# Designing a nanobody against anti-sigma F factor antagonist

The target is anti-sigma F factor antagonist: MQLKFNVEDGCLIVEMHGELDHHSAEGVRIKVDNKIEELGVNKLIFDFTGVNFMDSSGIGVIIGRYKKLKDYDGKVAVVNLKPQIKKIFELSGLFKILNEYKTVQEALLSL

The starting nanobody, numbered sequentially rather than by an antibody scheme: DVQLVESGGGLVQPGGSLRLSCAASESISSFNLLAWYRQGPGEQRELVAVIVVLGITNYADSVKGRFTISRDNAKNMVYLLMSNLRPEDTAVYYCNRNIYGPWGQGTQVTVSS

All structures and binding outcomes here are predictions, with no measured affinities behind them.

## The CDR2 and CDR3 contacts

What happens when the nanobody takes V50→A in CDR2 together with R97→Y in CDR3?

The pair is predicted to strengthen binding and becomes the baseline, the design on which further swaps are made. V50 rests against target S92, whereas the smaller A50 only grazes target L91 and S92. Position 97 keeps its backbone hydrogen bond to target S56. Elsewhere, binder L33 gains contact with target I59, and binder V52 with target S92. Alanine may let these neighbours settle closer, but neither swap can be credited alone.

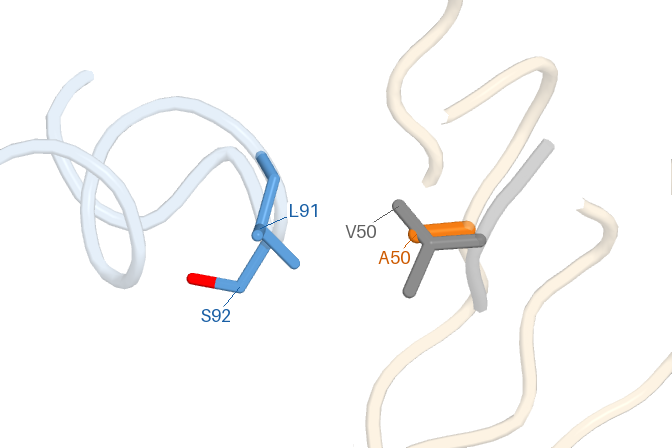
V50→A beside target L91 and S92, with the old side chain gray, the new one orange and target residues blue. Here and below, any dashes link polar atoms that lie close in one sampled model; the text follows the consensus of the predictions, so the two can differ.

How does Y100→F, which removes a hydroxyl from CDR3, fare?

It ranks lower than the baseline. Y100 lies against target F53 and D55 and hydrogen-bonds to the backbone of target M54. Phenylalanine keeps target F53 and reaches I88, but gives up the D55 contact and the hydrogen bond, suggesting that the hydroxyl helps anchor the ring.

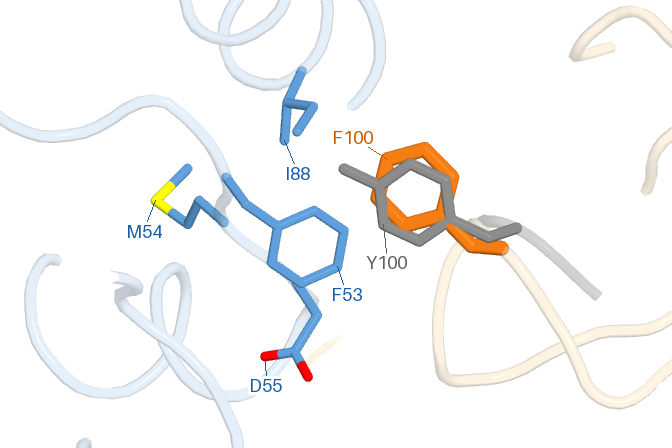
Y100→F with target F53, M54, D55 and I88.

What does V52→I do in CDR2?

This swap is expected to enhance affinity and joins the baseline. Both side chains meet target I63 and S92, and isoleucine's extra carbon plausibly fills the space between them better. Binder L54 also picks up target K67, a contact seen in the starting model too.

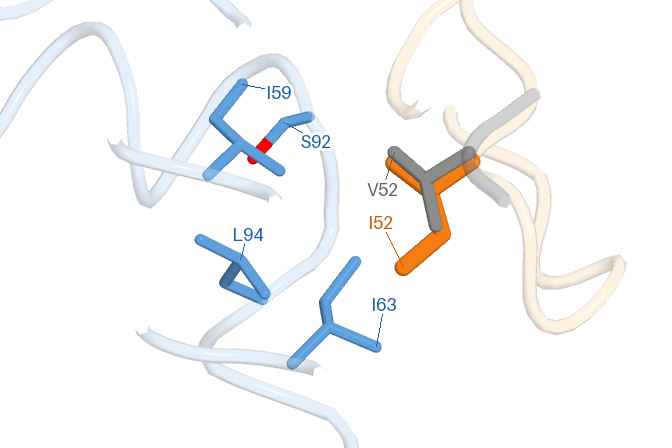
V52→I among target I59, I63, S92 and L94.

## Around target F53, I59 and S92

Where does a candidate with L33→S in CDR1 and Y97→R in CDR3 rank?

It ranks far lower, and both swaps are dropped. In the baseline, L33 touches target I59 and the Y97 backbone bonds to target S56. The candidate cannot be placed reliably on the target, so its contacts are unknown. Since the starting design accommodates R97, losing the hydrophobic leucine is the likelier cause, though this pairing does not isolate it.

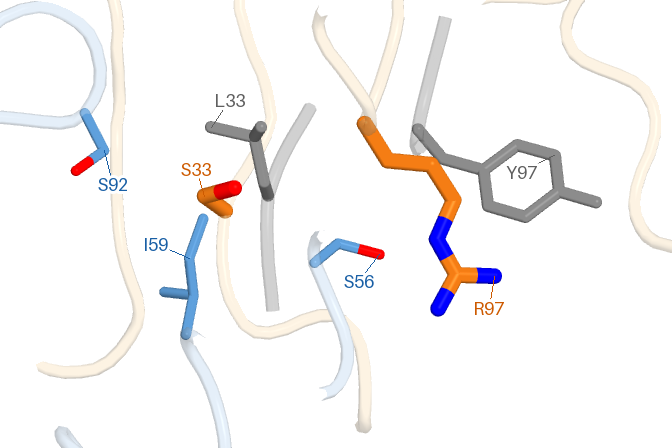
L33→S and Y97→R with target S56, I59 and S92.

What follows from Y100→S in CDR3?

Binding is predicted to weaken. Serine has a hydroxyl, yet it holds no lasting contact with the target. It is probably too short to reach the target M54 backbone, and it has no ring to lay against target F53 and D55.

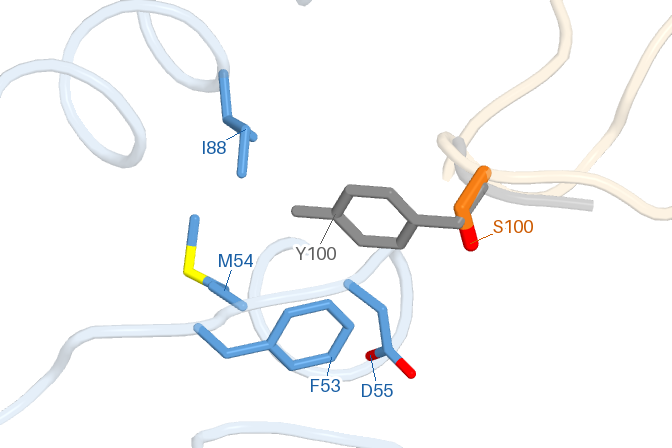
Y100→S near target F53, M54, D55 and I88.

How does the interface respond to A50→L in CDR2?

The swap is expected to hurt badly, so A50 stays. Leucine presses on target S92, which alanine only brushes, but binder L33 loses target I59 and binder N58 loses target G93. Bulk here seems to hold the surfaces apart, gaining a local contact at the neighbours' expense.

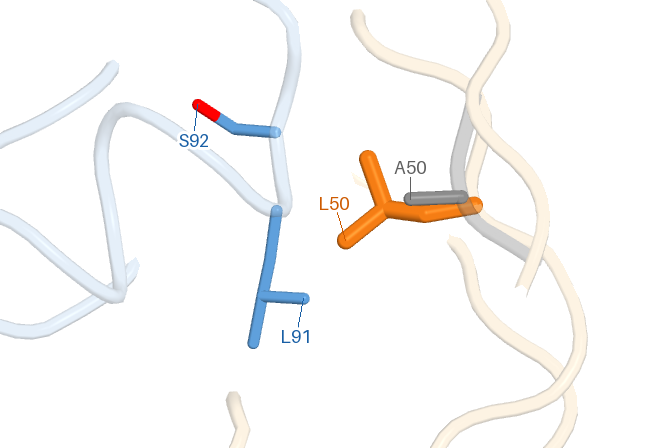
A50→L next to target L91 and S92.

Does L33→I in CDR1 change the ranking?

The candidate ranks about level with the baseline, and L33 is kept. Isoleucine preserves the contact with target I59 and adds target S92 without evident benefit. Either branched hydrophobic shape appears to suit this spot.

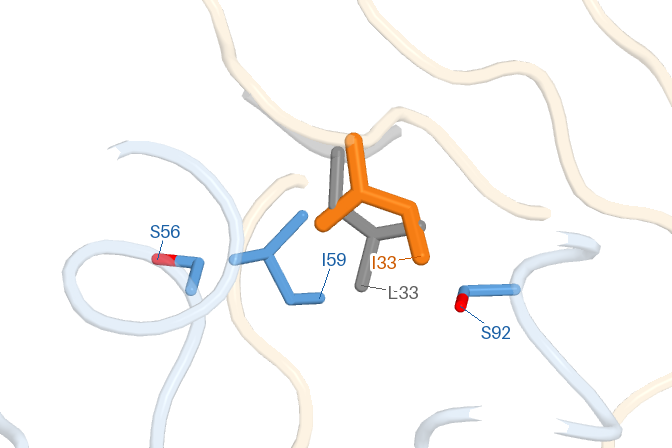
L33→I alongside target S56, I59 and S92.

What is the effect of putting a positive charge in CDR3 with Y100→R?

It is expected to reduce affinity. Arginine stays against target F53 and forms a salt bridge with target D55, but lacks tyrosine's hydrogen bond to the target M54 backbone. The charge pair apparently cannot make up for that bond and the ring.

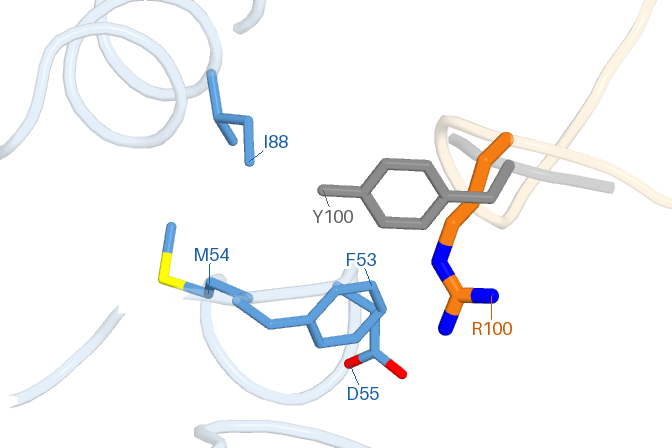
Y100→R with target F53, M54, D55 and I88.

And what of the flexible, nonpolar side chain brought by Y100→M?

This candidate is predicted to weaken binding sharply, leaving Y100 in place. Methionine retains target F53 but loses both the D55 contact and the M54 hydrogen bond. Hydrophobic contact alone seems insufficient on this partly polar target loop.

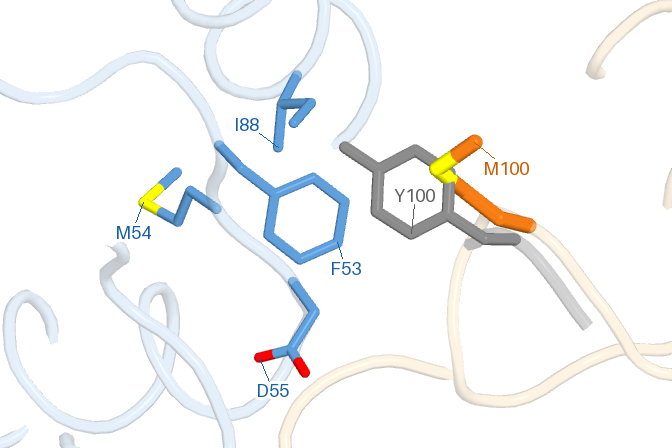
Y100→M beside target F53, M54, D55 and I88.

## Across the target's helices and loops

How does V53→P in CDR2 compare with the baseline?

It ranks higher and is carried forward. Proline sits against target I63, as valine does. Binder N32 trades its hydrogen bond to the target S56 backbone for packing against that residue, binder L33 also reaches target S56, and binder I52 gains target I59. Proline restricts the backbone, so it may favor a loop shape that seats these neighbours well.

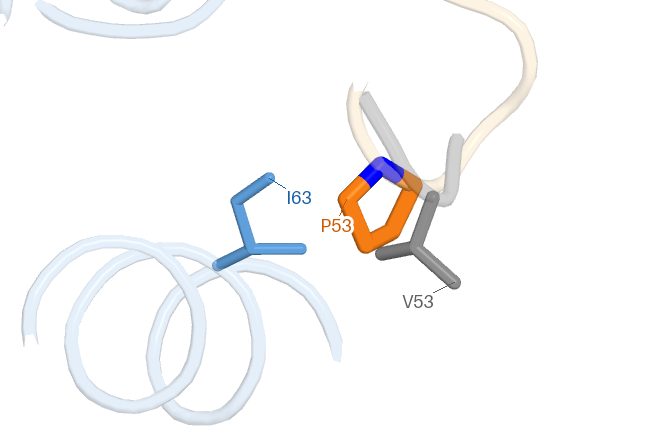
V53→P next to target I63.

What comes of combining N58→I in CDR2 with Y100→S in CDR3?

Together they are expected to reduce affinity greatly. N58 hydrogen-bonds to the backbone of target E90 and L91, which an isoleucine side chain cannot do; I58 lies against target G93 and K96 instead. S100 again finds no stable partner.

The nanobody also shifts on the target. Its Y37 now touches target L91 and bonds to that residue's backbone, its L33 leaves target S56 and I59 for S92, and its N32 loses target G60. Y100→S is unfavorable by itself, so the share due to N58→I is uncertain.

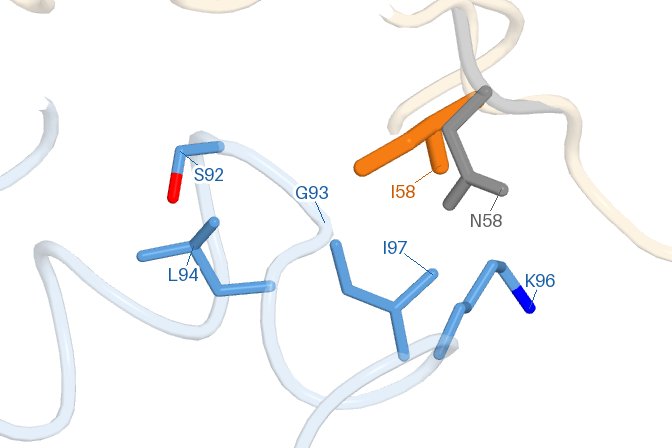
N58→I, with the old binder laid onto the new pose, near target S92, G93, L94, K96 and I97.

How do N98→Q and Y100→M fare together in CDR3?

The pair is expected to hurt and is set aside. N98 only skims target D55 and S56, whereas Q98 hydrogen-bonds to target S56. M100, however, keeps none of tyrosine's contacts. That loss probably outweighs the new bond, in line with the result for Y100→M alone.

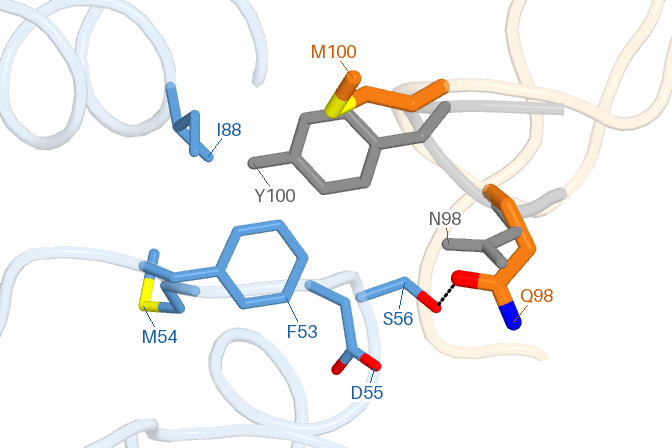
N98→Q and Y100→M with target F53, M54, D55, S56 and I88.

What does L54→G do in CDR2?

It is predicted to weaken binding. Leucine covers target I63 and Y66, while glycine makes only glancing contact with target K67. Binder I52 also loses target I59, and binder I56 loses target G93. Removing the side chain likely uncovers a hydrophobic patch and may loosen the loop.

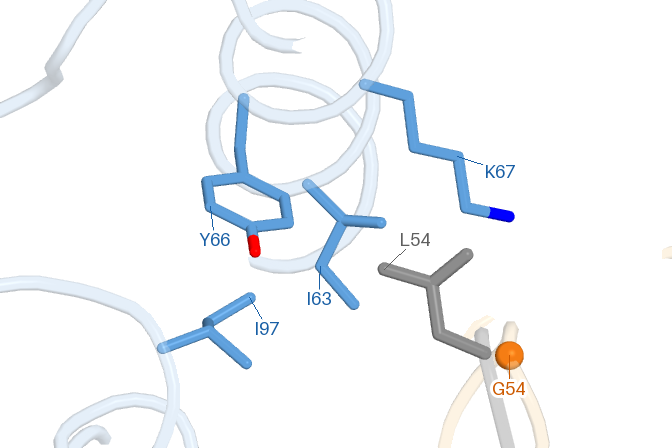
L54→G beside target I63, Y66 and K67.

## Around target D55, S56 and I59

Where does L33→Q in CDR1 leave the design?

It ranks far below the baseline. Leucine nestles against target S56 and I59, but with glutamine no dependable bound arrangement emerges, leaving no new contacts to compare. Because isoleucine is tolerated here, the likely problem is a polar amide facing the hydrophobic target I59.

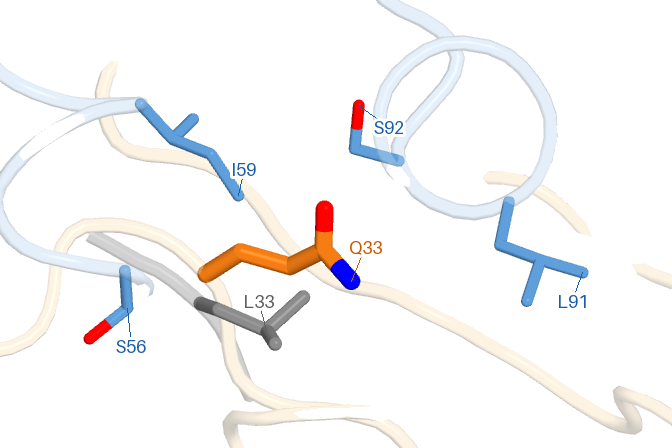
L33→Q with target S56, I59, L91 and S92.

What happens when N98→E adds a negative charge to CDR3?

The swap is expected to enhance affinity and enters the baseline. Where asparagine hardly reaches target D55 and S56, glutamate lies against both and hydrogen-bonds to the side chain and backbone of S56. Binder I52 gains target G93 and binder N58 gains target K96, although binder Y97 loses its backbone bond to target S56. The new hydrogen bonds plausibly outweigh the repulsion from the nearby, equally negative target D55.

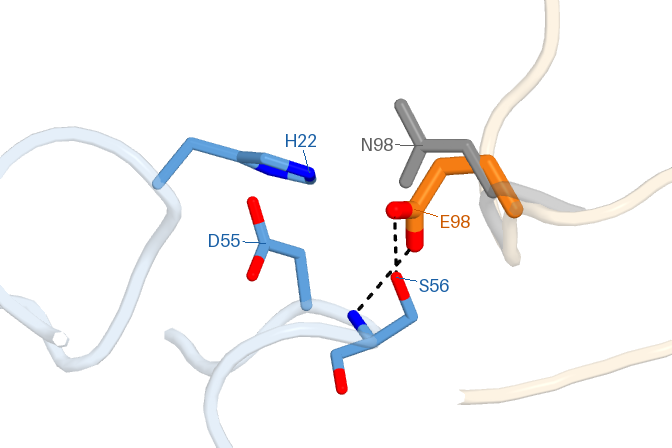
N98→E near target H22, D55 and S56.

How does a candidate with E98→Q and I99→M in CDR3 compare?

Binding is predicted to weaken greatly, so neither swap is kept. Q98 loses glutamate's hydrogen bonds and scarcely meets target D55 and S56. M99 keeps isoleucine's contacts with target D55 and I88 and adds target S56 and I59. Binder Y97 regains its backbone bond to target S56, while binder Y100 moves its hydrogen bond from the target M54 backbone to D55. Binder I52 and N58 lose target G93 and K96, respectively. A disturbed hydrogen-bond network may cost more than the added packing returns, but the swaps cannot be judged separately.

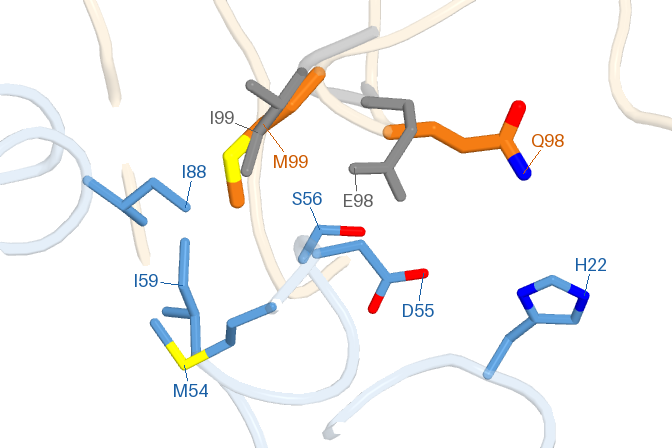
E98→Q and I99→M among target H22, M54, D55, S56, I59 and I88.

## The whole interface

The best design carries V50→A, V52→I, V53→P, R97→Y and N98→E. It ranks far higher than the start, and its interface is modelled with confidence.

Its sequence is: DVQLVESGGGLVQPGGSLRLSCAASESISSFNLLAWYRQGPGEQRELVAAIIPLGITNYADSVKGRFTISRDNAKNMVYLLMSNLRPEDTAVYYCNYEIYGPWGQGTQVTVSS

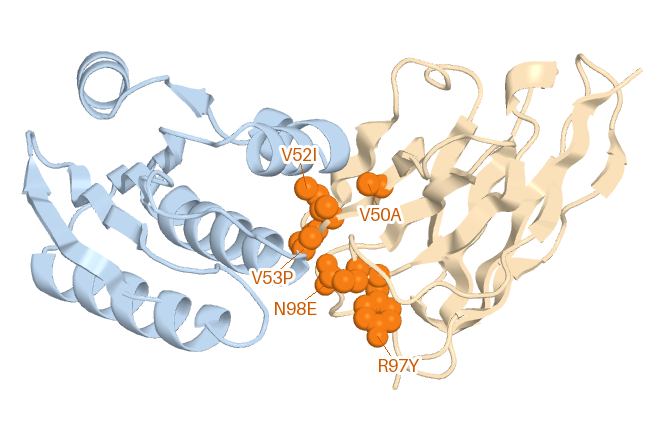
The final complex, with the target pale blue, the binder pale orange and side chains that differ from the start as orange spheres.

The predictions favor hydrophobic cover for the target helix bearing I59, I63 and Y66. On the binder, that means leucine or isoleucine at 33, isoleucine at 52, proline at 53 and leucine at 54, with a small residue at 50 that appears to leave them room. Binder L47 in the framework, along with I56, T57 and N58, holds the target stretch from E90 to I97 through packing and hydrogen bonds involving the backbone, though none of these is tested alone.

Along target F53 to S56, the predictions favor well-placed hydrogen bonds: glutamate at binder 98 for target S56, and tyrosine at binder 100, which supplies both a ring for target F53 and a hydroxyl for the M54 backbone. Binder I99 sits between them against target D55 and I88. The binder changes predicted to hurt are a polar residue at 33, bulk at 50, loss of the side chain at 54 and every replacement tried for Y100, even one offering a salt bridge.